# A minibinder against a DUF5017 protein, swap by swap

The target is a DUF5017 domain-containing protein from Bacteroidota, and the binder is a minibinder of 73 residues.

Target sequence: MKRILPIAIAFCFSACVKDRVSNASTGPVVIGDRKLIHYWSFNNGSDAATLAIPDTTIGGGTITYSLAGAGIVDNVNPGSGLNLRMSQDTGSGLRVRNPFYSWVLHTPTTGFKQPIIQFTVQKSNSGPASNSITYTTDGINYTSAGLNATSVLITTEWTLYSVDFSSISAVNDNPHFAIKFSNSLADTSGGNDRYDNISIDAYAK
Starting binder sequence: DYTEKDYAKDAPNEDNPWKDLDLAERQLQYLLRLVEEKLAHPGELTPSEYEDFQIIREKILKYLAKVEEKRAQ

A model of the two together, with the target as the first chain:
């Protein structure tokens, strides 16, 4: 016997707001049988170069920064307890200090499709209160095309966000796929944002 | 003069960068030199990187103006 529960009404309600549903959302999402193809715990680095090294990668994942001198990009303790993978613990996170603007997560999808990106983010008291997200498919041009919401709010509490690229076919099987995080103006020059436990899961092609 | 090692040692105060206005100014001027050097060689930048450095420069100038405002208080 099929029980018609509020779930059916919830699905109908969700359909009514699809034009406003963000590819970016809070909390964990269902990843299905996707494989973890890139992961950064930030538990093993203390500067821009060492923090750019992922715990795992397929195809050469790395991080680049708009400005990455000593004292601009470093680690922060404690990190986040959200989105822990590969038996990692909370550890530390990536910290980017203002006037820092952007950084790029290079996440090739060669041999994979329909990536989902999950990350945790927090700000210092005077840090930037929002991030915008764009992506590239050619390693040169960044766009928000196909993303319904391109901005996430940042608070002083670690928050998990997800961005689902399942509907953007140009990011499939693409060695140039990368995601750019650009922060808003902080309240003070000392403000910073912190990121942790960044995962990319994708289906094998 | 003011170097990357000096900047790393002094790292900006997260909650009150304005308590030492001379230090805040030196830090911001150091960052401005880095950014202006990048912008002086635009052929070494992608279009996206160039736009980013322009934004970073504008942020630095805004904070330098804030330093001067604080000195007048």
């Amino acid at each position: 016997m099929k029980r018609i529960l509020p779930i059916a009404i919830a699905f109908c309600f969700s359909a009514c707001v699809k034009d406003r549903v963000s590819n970016a959302s809070t909390g964990p999402v269902v990843i299905g049988d996707r494989k973890l193809i890139h992961y950064w715990s930030f538990n093993n680095g203390s500067d821009a170069a060492t923090l750019a090294i992922p715990d795992t990668t397929i195809g050469g994942g790395t991080i680049t920064y708009s400005l990455a001198g000593a004292g601009i990009v470093d680690n922060v303790n404690p990190g986040s307890g959200l989105n822990l993978r590969m038996s990692q613990d909370t550890g530390s996170g990536l910290r980017v200090r203002n006037p820092f603007y952007s950084w790029v997560l290079h996440t090739p999808t060669t041999g994979f499709k329909q990536p989902i990106i999950q990350f945790t983010v927090q700000k210092s008291n005077s840090g930037p209160a929002s991030n915008s997200i764009t992506y590239t498919t050619d390693g040169i041009n960044y766009t928000s095309a196909g993303l319904n919401a391109t901005s996430v709010l940042i608070t002083t509490e670690w928050t998990l966000y997800s961005v689902d690229f399942s509907s953007i076919s140009a990011v499939n099987d693409n060695p140039h796929f990368a995601i750019k995080f650009s922060n808003s103006l902080a309240d003070t020059s000392g403000g910073n944002d912190r990121y942790d436990n960044i995962s990319i899961d994708a289906y094998a092609k | 003069d003011y170097t990357e090692k000096d900047y790393a040692k002094d790292a900006p105060n997260e909650d009150n960068p304005w308590k030492d206005l001379d230090l805040a100014e030196r830090q911001l001027q150091y960052l401005l030199r880095l950014v202006e050097e990048k912008l002086a060689h635009p052929g070494e930048l992608t279009p996206s990187e160039y736009e980013d450095f322009q934004i970073i420069r504008e942020k630095i100038l805004k904070y330098l103006a804030k330093v001067e405002e604080k000195r007048a208080q």

Every structure and every binding effect described here is predicted from structural models; none has been measured.

The site on the target is a mixed surface. Its loops offer small residues (Ser66 to Ile72), a greasy patch (Pro99 to Tyr101) and a polar rim (Ser184 to Gly191), and the strand residues Ser102 and Lys180 lie alongside. In the starting design, the binder's helix 1 meets Ala70 to Ile72, and the loop after it carries Glu14 and Asp15 to polar and charged target residues. Helix 2 places Leu31 on Ile72 and Pro99. Helix 3 runs from Lys180 past Tyr101 to the polar rim.

Mutant 1: Leu31Met. Leu31 sits on the binder's helix 2 and packs against the target's Ile72 and Pro99. As a result of the swap, predicted affinity holds, and the starting design remains the best design so far. Met31 keeps both contacts and adds Leu67. The likely reason is that one flexible, greasy side chain replaces another of similar size.

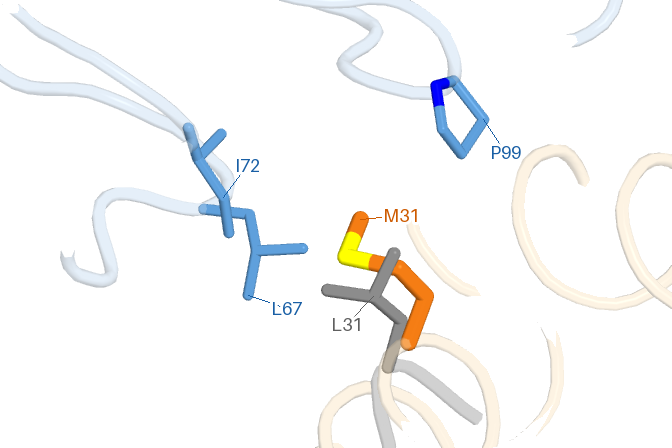
Leu31Met beside the target's Leu67, Ile72 and Pro99, with the old side chain gray, the new one orange and the target's residues blue. Throughout, dashed lines are the polar contacts of just the one model drawn; a bond that most other predictions lack is treated as absent in the text.

Mutant 2: Asp52Leu. Asp52, on helix 3, forms a salt bridge with the target's Lys180, hydrogen-bonds to Ser102 and packs against Ser66 and Tyr101. Predicted binding strength for this mutant seems far lower than for the best design so far, which stays in place. The modelling gives no reliable placement of the mutant on the target, so there are no new contacts to read. Leucine has no charge to pair with Lys180, which probably accounts for much of the loss.

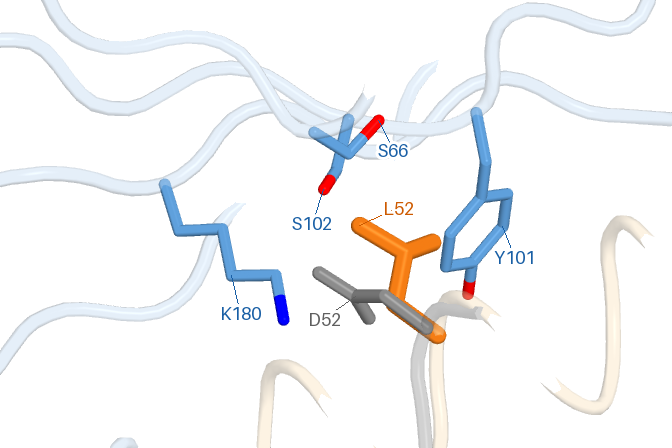
Asp52Leu, laid onto the earlier design's pose, near the target's Ser66, Tyr101, Ser102 and Lys180.

Mutant 3: Phe53Glu. Phe53 is the next residue on helix 3, and its ring packs against the target's Ser66. After the swap, the predicted affinity for the target is about the same, and the starting design is kept. Glu53 makes only slight contact with Ser66 and Leu67. The aromatic ring probably contributes little here, since a charged side chain can replace it at no clear cost.

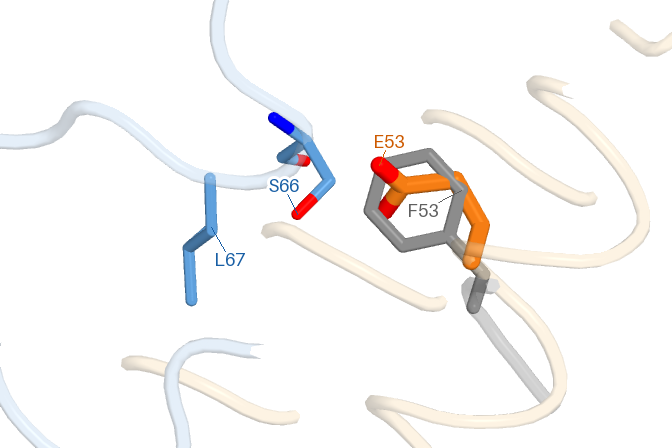
Phe53Glu beside the target's Ser66 and Leu67.

Mutant 4: Tyr63Ser. Tyr63, further along helix 3, packs against the target's Asn98, Leu185, Thr188 and Ser189, and hydrogen-bonds to Asn98 and the backbone of Ala186. With serine there, the binder is predicted to hold the target about as firmly, and the starting design is still the best so far. Ser63 reaches only Asp187, packing on it and hydrogen-bonding to its backbone. Elsewhere, the binder's Trp18, Gln27 and Leu28 gain contacts with Asp187, Ser189 and Thr188, which may make up for the lost ring.

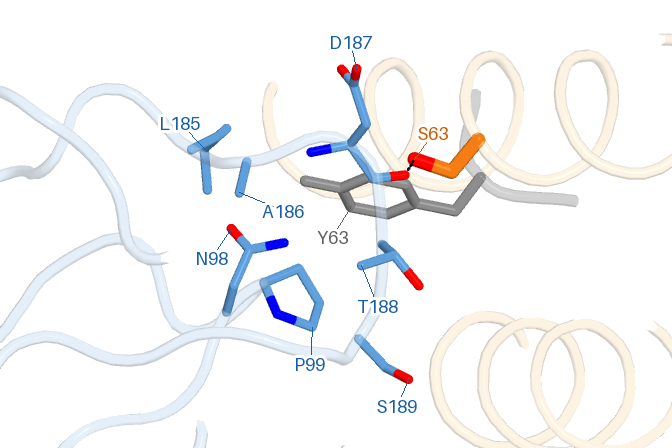
Tyr63Ser among the target's Asn98, Pro99, Leu185, Ala186, Asp187, Thr188 and Ser189.

Mutant 5: Lys59Met. Lys59, on helix 3, packs against the target's Pro99 and Leu185 and hydrogen-bonds to Asn183. The swap is predicted to leave an equally good binder, and the starting design is carried on. Met59 keeps the two packing contacts but loses the hydrogen bond. That bond was probably worth little, or the greasier side chain offsets it.

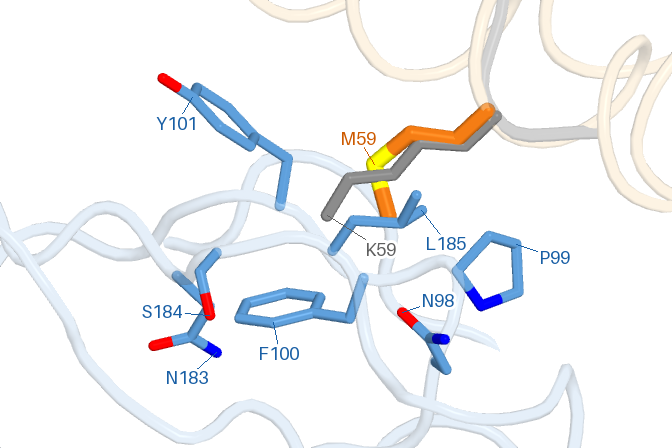
Lys59Met near the target's Asn98, Pro99, Phe100, Tyr101, Asn183, Ser184 and Leu185.

Mutant 6: Lys59Trp. The same lysine, with the same contacts to Pro99, Leu185 and Asn183, now gives way to a large aromatic residue. The mutant shows much better predicted binding and becomes the best design so far. Trp59 packs against the target's Tyr101, Ser184 and Leu185. Its broad aromatic surface probably covers more of this patch than lysine or methionine can, and Tyr101 offers it another ring to pack on.

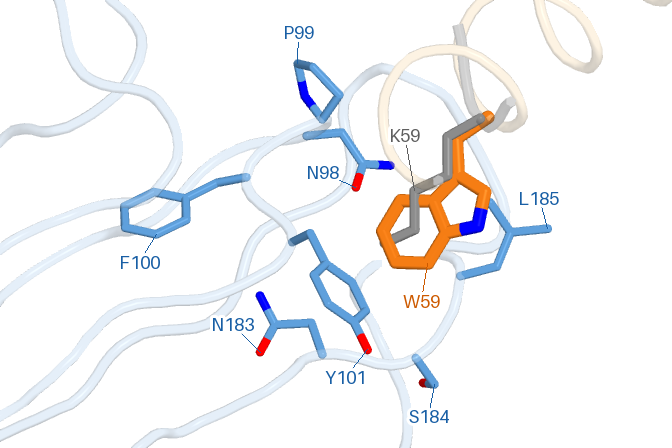
Lys59Trp near the target's Asn98, Pro99, Phe100, Tyr101, Asn183, Ser184 and Leu185.

Mutant 7: Phe53Leu with Ile56Gln. Both sit on helix 3 of the Trp59 design. Phe53 packs against the target's Ser66 and Leu67, and Ile56 against Pro99 and Tyr101. As a result of the paired swap, predicted affinity increases, and this double mutant becomes the best design so far. Leu53 only grazes Ser66. Gln56 hydrogen-bonds to Ser66 and to the backbone of Pro99, while packing against Leu67 and Tyr101. Those polar contacts are a plausible source of the gain, but the two swaps came together and their shares can't be separated.

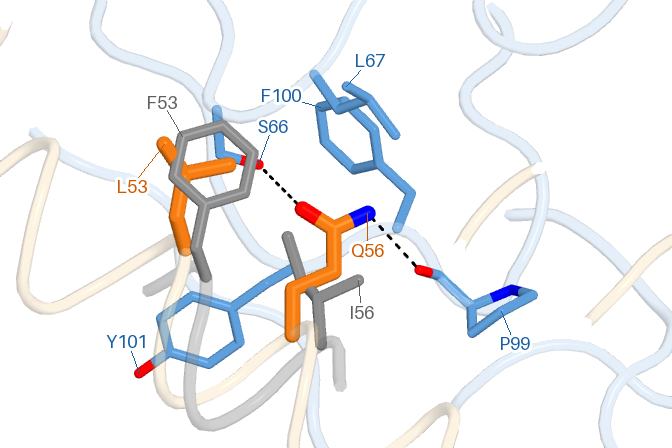
Phe53Leu and Ile56Gln beside the target's Ser66, Leu67, Pro99, Phe100 and Tyr101.

Mutant 8: Tyr7Trp. Tyr7, on helix 1, packs against the target's Gly71 and Ile72. Predicted binding strength for this mutant seems lower than for the best design so far, so the double mutant is kept. Trp7 holds both contacts and even adds a hydrogen bond to the backbone of Gly71. Nearby, however, the binder's Ala8 no longer packs on Ala70, so the larger ring may crowd its surroundings.

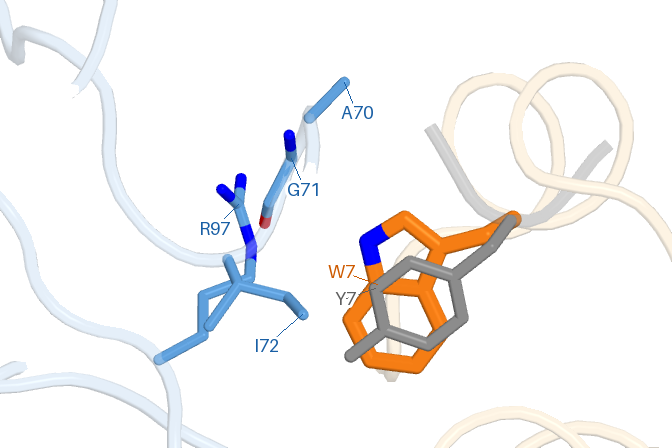
Tyr7Trp near the target's Ala70, Gly71, Ile72 and Arg97.

Mutant 9: Asp52Arg. Asp52 still has its salt bridge with the target's Lys180, its hydrogen bond to Ser102 and its packing on Tyr101. After the swap, the predicted affinity for the target is far lower, and the best design so far is unchanged. Once again, no trustworthy model of the complex results, so the new contacts are unknown. Arginine would bring a positive charge towards the positive Lys180, and repulsion is a likely part of the problem.

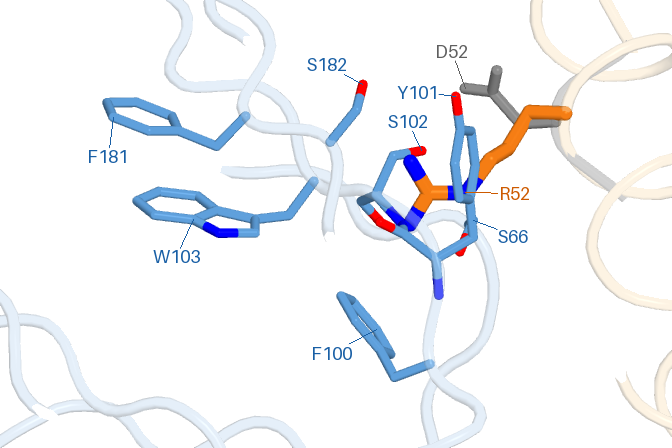
Asp52Arg, laid onto the earlier design's pose, near the target's Ser66, Phe100, Tyr101, Ser102, Trp103, Phe181 and Ser182.

Mutant 10: Glu4Lys. Glu4, near the start of helix 1, packs against the target's Ala70 and hydrogen-bonds to its backbone. With lysine there, the binder is predicted to hold the target less firmly, and the mutant is dropped. Lys4 still packs against Ala70 but makes no hydrogen bond to it. Losing that bond as the charge is reversed probably explains at least part of the decline.

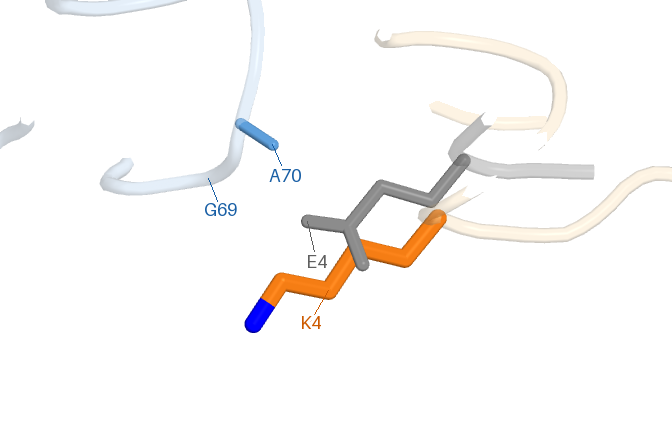
Glu4Lys beside the target's Gly69 and Ala70.

Mutant 11: Leu31Phe. Leu31 still packs against the target's Ile72 and Pro99 from helix 2. The swap is predicted to leave a weaker binder, so leucine stays. Phe31 keeps both contacts and also reaches Leu67, so here an added contact does not bring a predicted gain. A stiff, bulky ring may simply fit this spot less well than a flexible aliphatic chain.

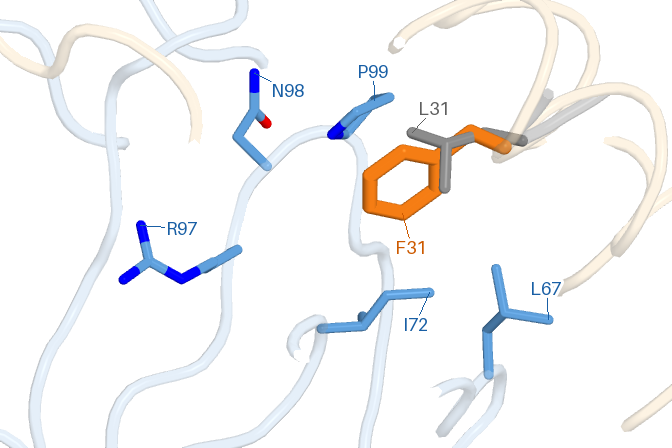
Leu31Phe near the target's Leu67, Ile72, Arg97, Asn98 and Pro99.

Mutant 12: Gln27Arg. Gln27, on helix 2, has no steady contact with the target. The mutant shows better predicted binding and becomes the best design so far. Arg27 makes only slight contact with the target's Gly71. The contacts therefore don't explain the gain, and its cause stays open.

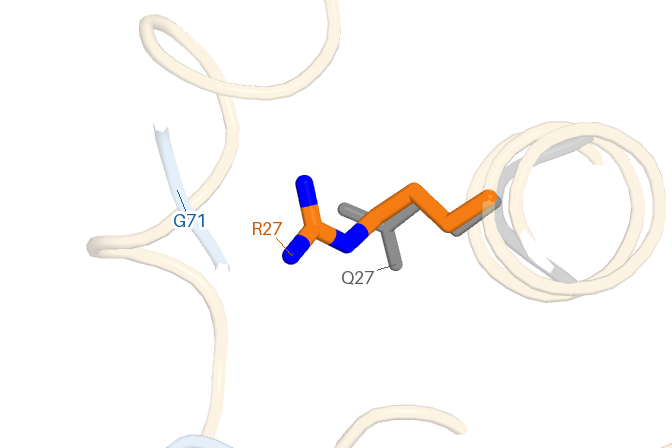
Gln27Arg beside the target's Gly71.

Mutant 13: Ala8Arg. Ala8, on helix 1, packs against the target's Ala70. As a result of the swap, predicted affinity decreases sharply, and the Arg27 design remains the best so far. Arg8 still packs against Ala70, so the contact itself survives. The likely trouble is size: a long, charged side chain has replaced a very small one where the helix meets the target.

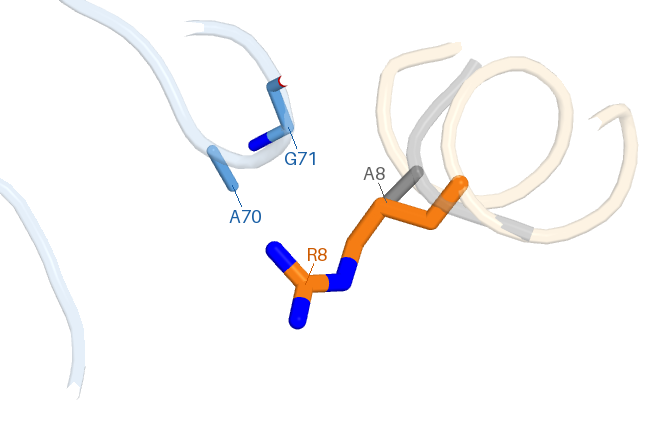
Ala8Arg beside the target's Ala70 and Gly71.

Mutant 14: Leu31Tyr with Leu34Ile. Both are on helix 2. Leu31 packs against the target's Ile72 and Pro99, while Leu34 only brushes Leu67 and Ile72. Predicted binding strength for the paired mutant seems far lower than for the best design so far, which is kept. Tyr31 packs against Leu67, Ile72 and Pro99 and hydrogen-bonds to the backbone of Gly71; Ile34 touches Leu67 lightly. The bulk of the tyrosine ring may be at fault, but the pairing leaves the blame unassigned.

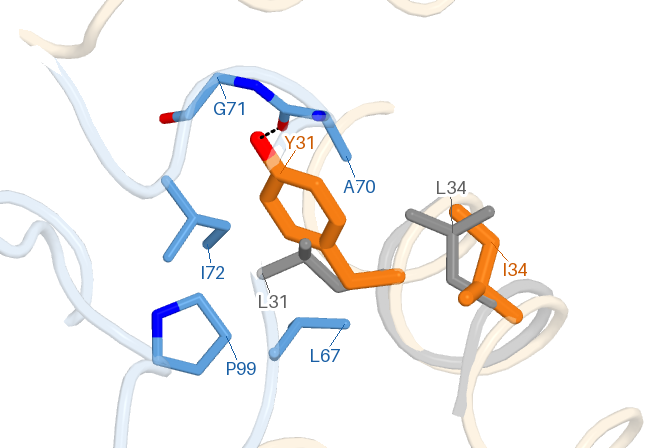
Leu31Tyr and Leu34Ile near the target's Leu67, Ala70, Gly71, Ile72 and Pro99.

Mutant 15: Tyr7Phe. Tyr7 packs against the target's Gly71 and Ile72, and this swap removes only its hydroxyl group. After it, the predicted affinity for the target is lower, and tyrosine is retained. Phe7 packs on the same two residues, so its own contacts don't account for the drop. Some contacts shift in and around the loop, including the loss of Ala11's packing on Arg97, but whether they matter is unclear.

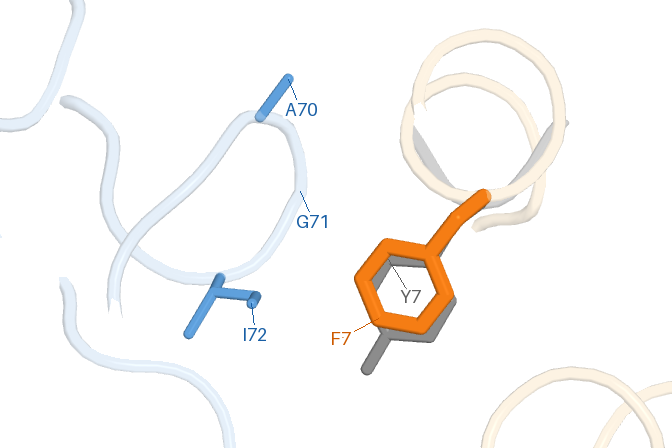
Tyr7Phe beside the target's Ala70, Gly71 and Ile72.

Mutant 16: Ala8Leu. Ala8 again starts out packed against the target's Ala70. With leucine there, the binder is predicted to hold the target much less firmly, and the best design so far stands. Leu8 merely grazes Gly71, and the binder's Glu4 loses its hydrogen bond to the backbone of Ala70. Leucine carries no charge, so added size is the likelier common problem at this position.

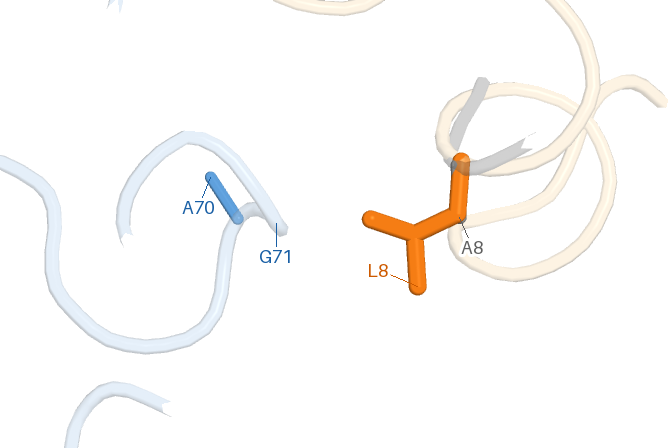
Ala8Leu beside the target's Ala70 and Gly71.

Mutant 17: Trp59Arg. Trp59 packs against the target's Tyr101, Asn183, Ser184 and Leu185. The swap is predicted to leave an equally good binder, and the Trp59 version is kept. Arg59 packs against Tyr101 and Leu185 and hydrogen-bonds to the backbone of Phe100, Asn183 and Ser184. Those polar contacts probably make up for the lost aromatic surface.

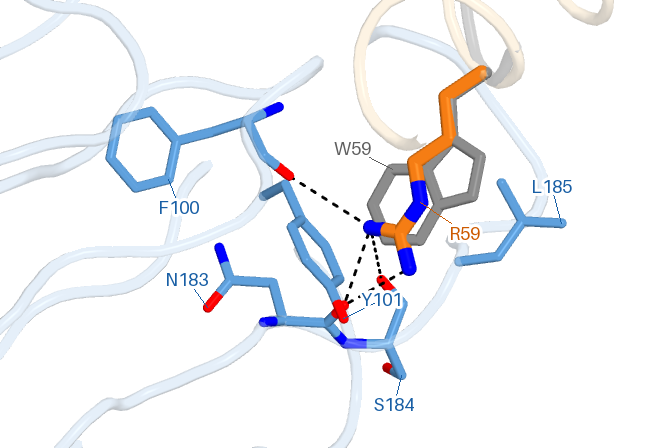
Trp59Arg near the target's Phe100, Tyr101, Asn183, Ser184 and Leu185.

The overall best is the mutant that added Gln27Arg. It carries Lys59Trp, Phe53Leu, Ile56Gln and Gln27Arg, and its predicted binding is far better than that of the starting design.

Final binder sequence: DYTEKDYAKDAPNEDNPWKDLDLAERRLQYLLRLVEEKLAHPGELTPSEYEDLQIQREWILKYLAKVEEKRAQ

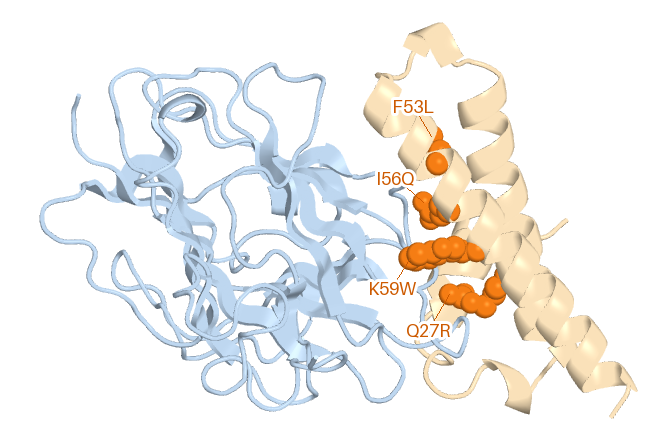
The whole final complex, with the target pale blue, the binder pale orange and the side chains that differ from the start shown as orange spheres.

What does this target want from a binder? The predictions favor an acidic residue at position 52, facing Lys180 and Ser102; both the greasy and the positive replacement are predicted to cost a great deal. At position 59 they favor a large side chain that reaches Tyr101 and Leu185, either by aromatic packing, as tryptophan does, or with added hydrogen bonds, as arginine does.

Helix 1 needs a close fit. The predictions favor keeping position 8 small, glutamate over lysine at position 4, and tyrosine at position 7, the last for reasons the contacts leave unclear. At position 31, a flexible aliphatic side chain is favored. Phenylalanine is predicted to be worse, and tyrosine also fared badly, though only alongside a second swap.

Leucine at 53 with glutamine at 56 is favored as a pair. Arginine at 27 is predicted to help without a clear cause, and position 63 tolerated serine in the starting design's model. The main things to avoid are losing the negative charge at 52, adding bulk at 8, and assuming that an extra contact always improves the predicted affinity.